# Minibinder variants against a Methanohalophilus acyltransferase

The target is an acyltransferase from Methanohalophilus, possibly a single domain of it.

Target sequence: MRGVNIGNNVYVGYDVVFDRIHPELITVGDYSEIGDKCIISAHSRGTLTTRHAYPRKMEPIEIGSGVSITPGCIIIQGVTIGNDSIIGVGSVVSRDIPPNSLAMGYPARVIKKIGKEEQDKES

Starting minibinder: SRESLAERAERKLPSDAGAVEFLTEILTEVFTGEGDEDTRRLFEVLQRYQEAVAEKLIKEAESVEEAEAIWARDMRKALLSPEAQAVLRAAS

Co-folded model of the target and the binder:
Amino acid sequence: MRGVNIGNNVYVGYDVVFDRIHPELITVGDYSEIGDKCIISAHSRGTLTTRHAYPRKMEPIEIGSGVSITPGCIIIQGVTIGNDSIIGVGSVVSRDIPPNSLAMGYPARVIKKIGKEEQDKES
Amino acid sequence: SRESLAERAERKLPSDAGAVEFLTEILTEVFTGEGDEDTRRLFEVLQRYQEAVAEKLIKEAESVEEAEAIWARDMRKALLSPEAQAVLRAAS
């Protein structure tokens, strides 16, 4: 985690890879959890297979507070993951994720809003 | 690293958890450029399946735990599909 901007009470699992070239572009907010074997890369190498969906570039990654990133996720440069969101296992995040959301897949997309269920219960 | 894609699949696909681990290995290899042609072909087969699974999750999952369980189960089924298995057989 050397050079990564990590907040307080952050859990980082085993075999997590932070960008070794530009770790300073990565920010992880307080109380977030990063599951085993995640790759968090502020730059993209852009392969022949992926470059249409995931072009080569170098941009900051901002992971909010209270975010849960489950095992085996890949977080690509230039994304912001909003507070209190959950990234489902084995997802590739290449777009911003709003707060209070479950996102899954590759590319990850919002499956549901967590706070919407709480509002519905109150009504 | 000398273990074939098919041998890795055989070891990991007997369980939902293993299948998810295998999937993440495939994704990592494709995104880092370390995967070979068979890995790329498997990734391409899986794209159509994962899009359908994500749509199913949007429509049907009632909780985070349910979404994760459906994802693991259905992506394992995708890896066991005739299309995915054809890639694995050709890689062996």

Nothing was measured in the lab, and all structures and outcomes here are computed predictions.

1. Per the model, A61Y probably lowered affinity for the target sharply. Binder A61 sat in a loop and only grazed target K112. With tyrosine there, the binder could no longer be placed reliably on the target. The loop may have had too little room for an aromatic ring. The swap was dropped.

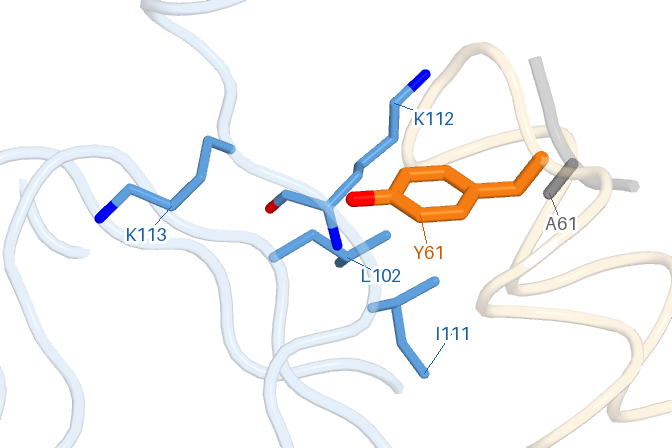
A61Y overlaid on the earlier design's pose near target L102, I111, K112 and K113, with the old side chain gray, the new one orange and target residues blue. Dashes in these pictures mark polar contacts in a single prediction; the text follows the consensus of the predictions, so the two can differ.

2. The Q50M variant looked, in prediction, like a much worse binder than the starting design. Binder Q50, on helix 3, lay against target Y106 and hydrogen-bonded to its backbone. The variant had no dependable docked structure. Methionine cannot replace that hydrogen bond, though its long, flexible side chain may also simply have fitted poorly. Glutamine stayed.

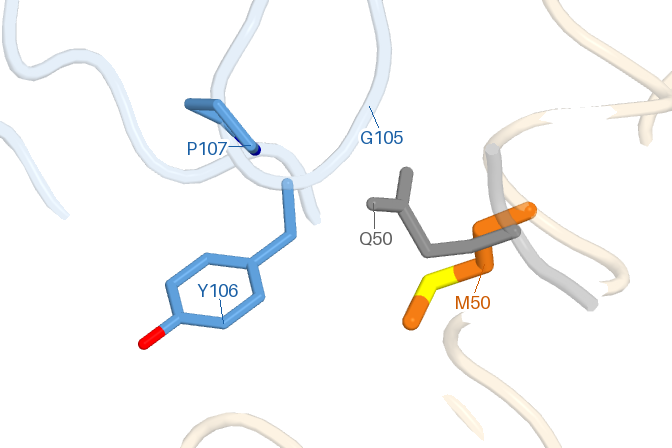
Q50M with target G105, Y106 and P107.

3. R40F was a predicted improvement on the starting design. Binder R40, on helix 3, had rested against target T49, whereas the phenylalanine made no lasting contact with the target. The contacts therefore did not explain the gain, which may have arisen within the binder itself. This variant became the best design so far.

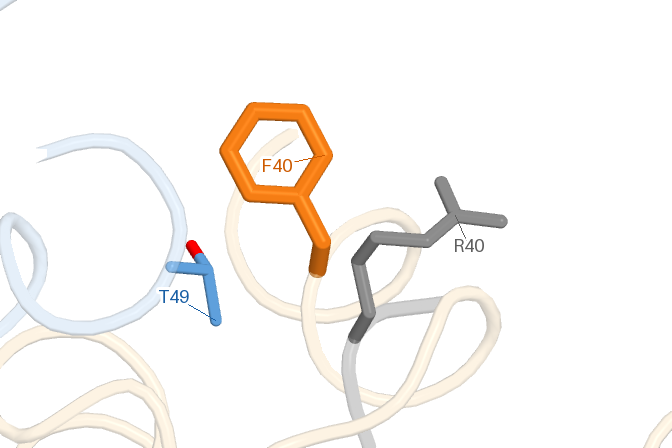
R40F with target T49.

4. With L27A, A54V and I58E together, the binder was predicted to bind worse. Binder L27, on helix 2, had nestled against target V92 and Y106, but alanine only skimmed target I74 and V92. On helix 3, V54 made firmer contact with target R109 than alanine had, and E58 still lay against target I111. Binder W71 also picked up target Y106. Thinner hydrophobic packing at position 27 was a plausible cause, but the swaps were not separated. None was kept.

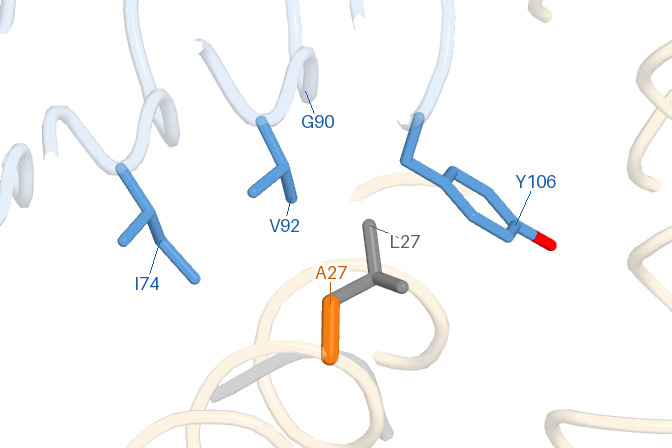
L27A with target I74, G90, V92 and Y106.

5. V64N probably weakened binding greatly, according to the model. Binder V64, on helix 4, had sat against target I86, and the asparagine variant found no reliable binding position. A polar amide is generally a poor partner for an aliphatic surface, so the site seemed to prefer valine's compact, nonpolar shape. Valine stayed.

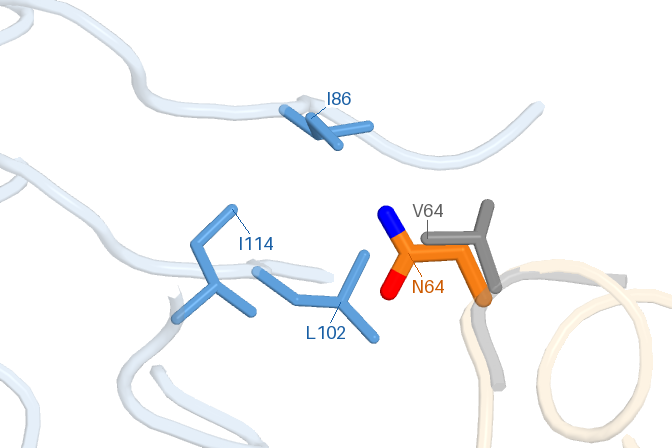
V64N overlaid on the earlier design's pose, with target I86, L102 and I114.

6. The variant with F43Y, A61L and A67S looked far worse in the model than the best design so far. Binder F43, on helix 3, had leaned on target Y106 and shared a backbone hydrogen bond with it. Binder A61 had lightly touched target K112, and A67, on helix 4, had brushed target L102 and M104. The new complex was too uncertain to interpret. A larger residue at 61 echoed variant 1, but any of the swaps could have contributed, and all were dropped.

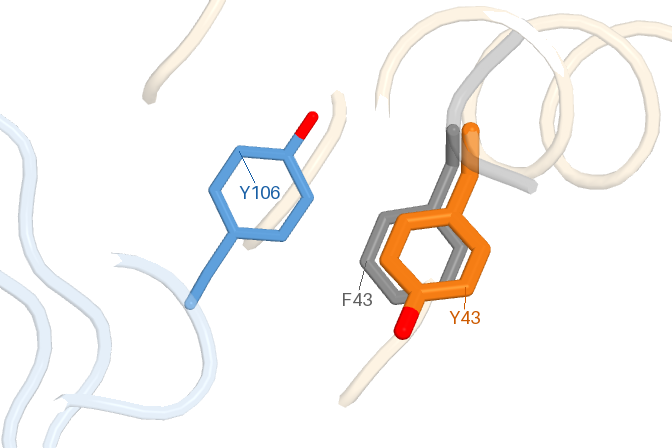
F43Y with target Y106.

7. L27M, L46W and V64L together were a large predicted regression. Binder L27 had been in contact with target V92 and Y106, and V64 with target I86, while L46 on helix 3 only grazed target Y106. No trustworthy docked structure emerged. All the new side chains were hydrophobic, which suggested that size and shape mattered as well as nonpolar character. The set was discarded.

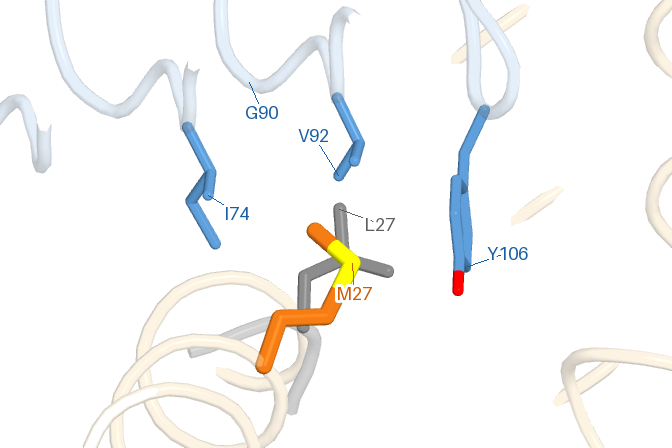
L27M with target I74, G90, V92 and Y106.

8. As for I58F, the binder ended up with much weaker predicted binding. Phenylalanine lay against target I111, as isoleucine had. Binder A61 even gained a backbone hydrogen bond to target K112, and binder W71 reached target Y106. These contacts did not account for the loss, although a rigid ring may have sat awkwardly against the target's strand. Isoleucine stayed.

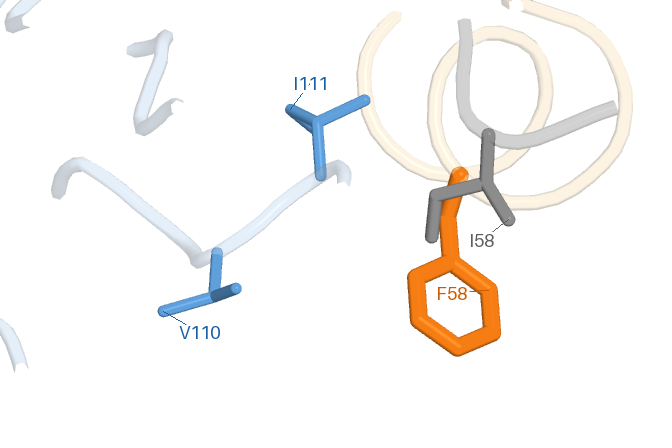
I58F with target V110 and I111.

9. Per the model, E51D probably raised affinity for the target. Binder E51, on helix 3, had hardly reached target R109, but aspartate formed a salt bridge with it. The charge was unchanged, so the shorter side chain presumably held its carboxylate in a better place. The best design so far now carried R40F and E51D.

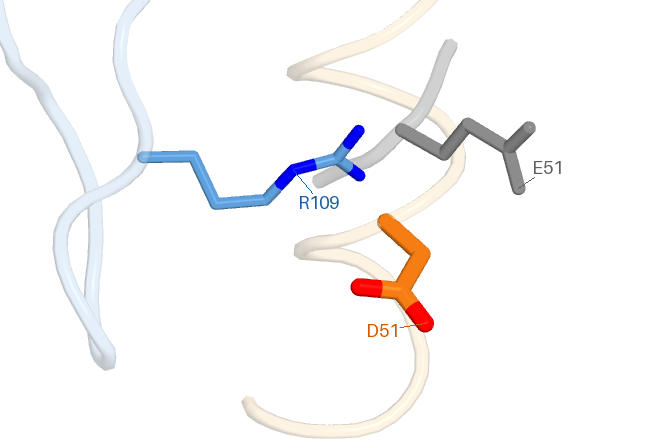
E51D with target R109.

10. The variant with F43Y, E55A and L57P, all on helix 3, looked like a far worse binder in prediction. Y43 kept only a faint touch on target Y106 and lost the backbone hydrogen bond. Position 55 had no steady target contact either way, while P57 gave up leucine's contacts with target M104 and I111. Elsewhere, binder Q47 lost a backbone hydrogen bond to target Y106, and binder I58 met target M104. Binder W71 traded packing against target V89 and G90 for contact with Y106 and a hydrogen bond to the V89 backbone. Proline disrupts helices and could explain such widespread shifts, but it was not tested alone. Nothing was carried forward.

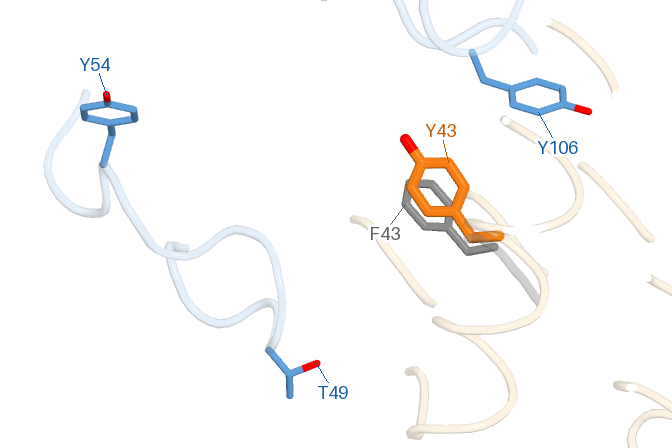
F43Y with target T49, Y54 and Y106.

11. R48E, Q50V and A54V together were a modelled improvement on the best design so far. Position 48, on helix 3, stayed clear of the target. Binder V50 gave up glutamine's hydrogen bond but fitted against target G105 and Y106, and V54 pressed on target R109 where alanine had only brushed R109 and I111. Binder W71 exchanged its packing against target V89 for a hydrogen bond to that residue's backbone. Binder Q47 lost a backbone hydrogen bond to target Y106, and binder D51 lost its salt bridge, leaving binder E55 paired with target R109.

Compact nonpolar side chains may have suited this face of the helix, though no swap could be credited alone. Set beside variant 2, the result suggested that the Q50 hydrogen bond was dispensable if the replacement fitted. All three swaps were kept.

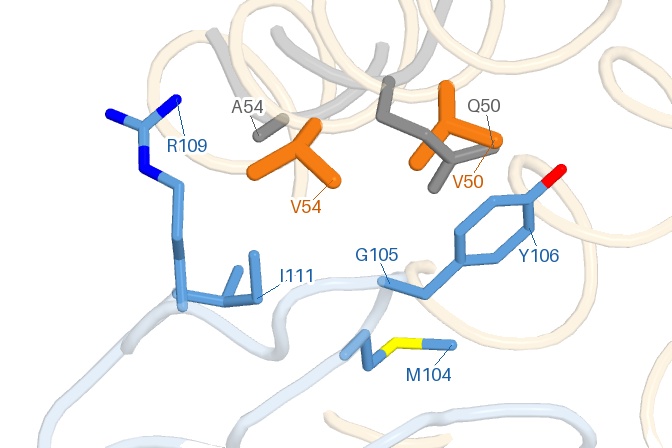
Q50V and A54V with target M104, G105, Y106, R109 and I111.

12. With T28F, F31Y and Q47L, the binder was expected to bind worse. On helix 2, F28 still met target I39, and Y31 kept phenylalanine's contacts with target I74, I76 and V92. On helix 3, L47 stayed against target Y106 but could not make glutamine's hydrogen bond to its backbone. Binder V50 also lost touch with target G105. The missing bond, or a hydroxyl brought onto a hydrophobic patch, may have been costly. The set was dropped.

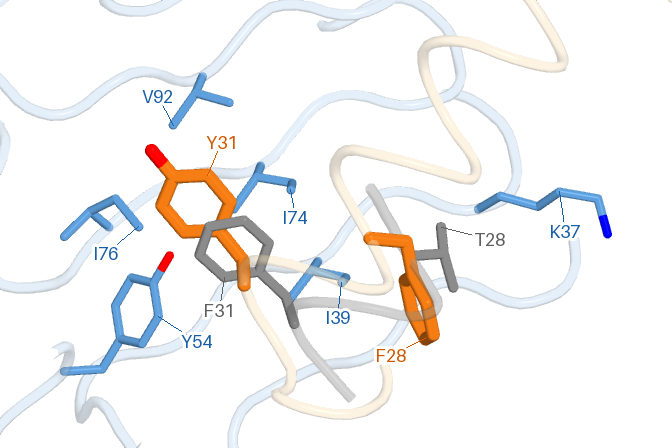
F31Y and T28F with target K37, I39, Y54, I74, I76 and V92.

13. L23V, L57V and E68K together probably cut affinity steeply, per the model. Binder L57 had lain across target M104 and I111. The other contacts were marginal: L23 on helix 2 with target Y106, and E68 on helix 4 with target T70 and M104. The variant could not be docked with confidence. Valine's shorter reach at 57 was one possible cause, but the charge reversal at 68 or the swap at 23 could also have mattered. None was retained.

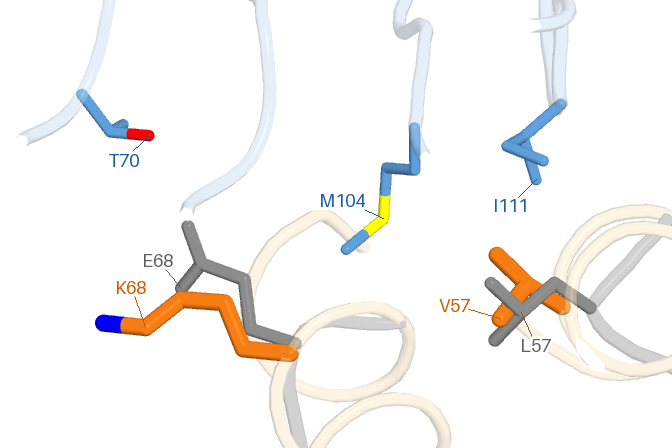
L57V and E68K overlaid on the earlier design's pose, with target T70, M104 and I111.

14. The I58R variant looked, in prediction, neither better nor worse than the best design so far. Arginine kept the contact with target I111 and added a hydrogen bond to the backbone of target V110. The salt bridge to target R109 moved from binder E55 to D51. Arginine's flexible aliphatic stem could apparently stand in for isoleucine, where the phenylalanine ring had not. With no net gain, isoleucine stayed.

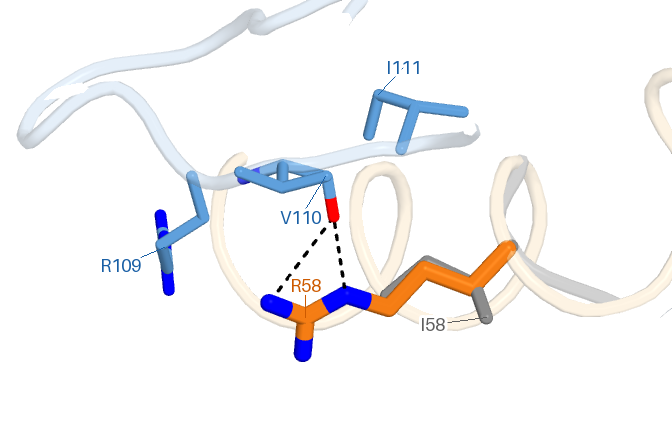
I58R with target R109, V110 and I111.

15. T28L, F43Y and A67N together were a large computed step backward. Binder L28 added target I74 to its contact with I39. Binder Y43 touched target L48 and Y106 but lacked the backbone hydrogen bond. Binder N67 lay against target V89, where alanine had skimmed L102 and M104, and binder V64 lost target L102. Helix 4 may thus have shifted out of place. F43Y had again appeared in a much poorer variant, though never alone. The swaps were discarded.

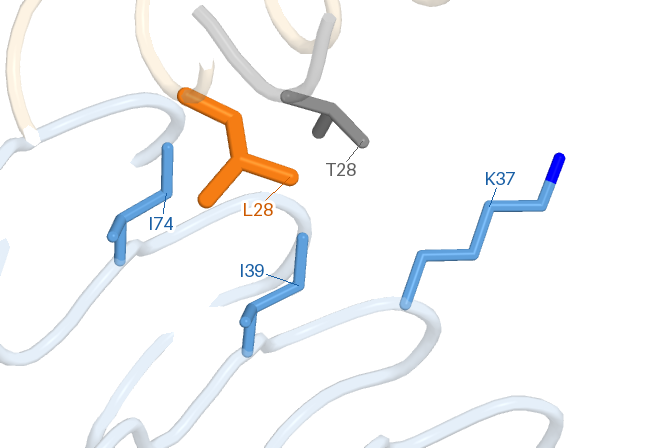
T28L with target K37, I39 and I74.

16. As for F40Y, the binder was predicted to bind about as well as before. Neither ring held a steady contact with the target, so the added hydroxyl presumably had little to help or hinder. Phenylalanine stayed.

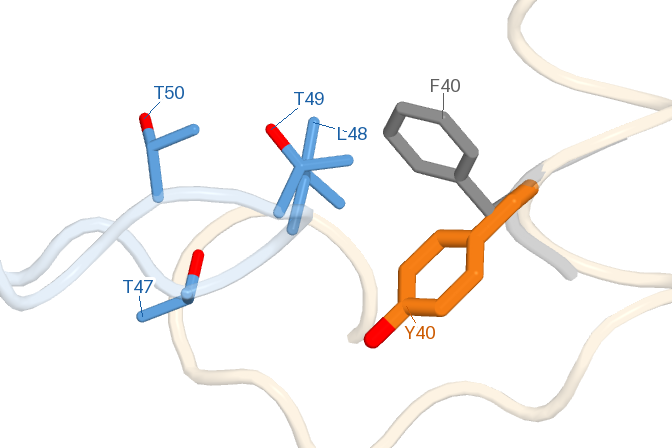
F40Y with target T47, L48, T49 and T50.

17. Per the model, L23R, L27F and E55H together probably lowered affinity by a wide margin. Binder L23 had grazed target Y106, L27 had sat among target G90, V92 and Y106, and E55 had formed the salt bridge with target R109. The variant had no reliable placement. A ring at 27 may have crowded the site, and histidine lacks the negative charge that paired with the arginine, but the effects could not be separated. None was kept.

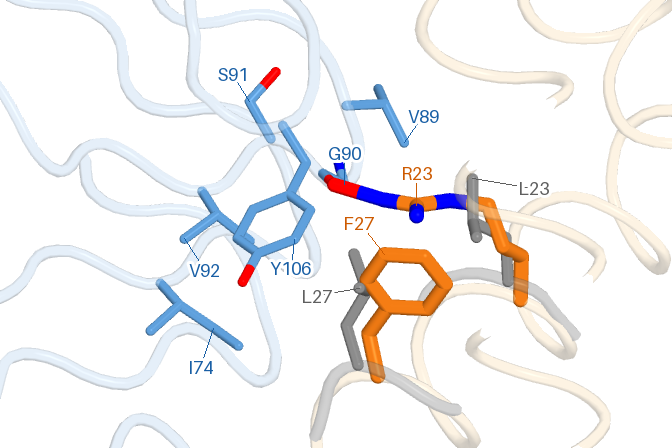
L27F and L23R with target I74, V89, G90, S91, V92 and Y106.

The best design overall was variant 11, which carried R40F, R48E, Q50V, E51D and A54V. It was predicted to bind far better than the starting design, with a confidently modelled interface.

Final sequence: SRESLAERAERKLPSDAGAVEFLTEILTEVFTGEGDEDTFRLFEVLQEYVDAVVEKLIKEAESVEEAEAIWARDMRKALLSPEAQAVLRAAS

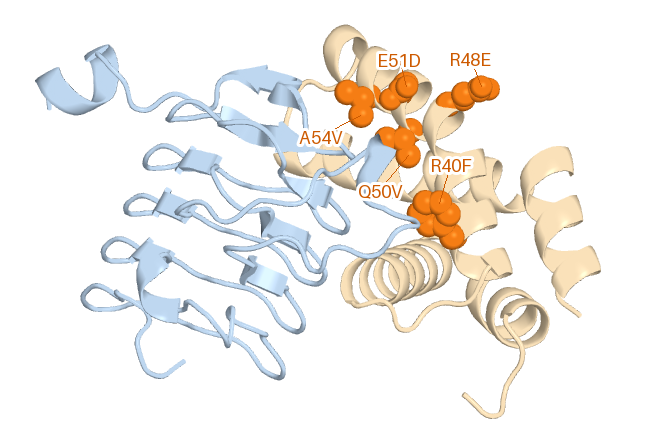
The whole final complex, with the target pale blue, the binder pale orange and side chains that differ from the start as orange spheres.

The predictions favored a closely fitted, mostly nonpolar binding face. On binder helix 2, this meant L27 against target G90, V92 and Y106, and F31 on target I74, I76 and V92. Binder V20, T24 and T28 covered target V89, G72 and I39, respectively.

On helix 3, the favored arrangement surrounded target Y106 with binder F43, Q47 and V50, with glutamine bonding to the target backbone. Target R109 was best met by valine at binder position 54 and a nearby acid at 51 or 55. Binder L57 covered target M104 and I111, and position 58 accepted isoleucine or arginine. Outside the steady contacts, position 40 did better with an aromatic residue than with arginine. On helix 4, compact V64 met target I86 and L102, while W71 lay on target M104 and G105 and bonded to the V89 backbone.

The clearest swaps to avoid, each predicted to be very costly alone, were methionine at binder position 50, phenylalanine at 58, tyrosine at 61 and asparagine at 64. Replacing L27, F43 or L57, or enlarging T28 or A67, was also disfavored, though only ever in combination with other swaps.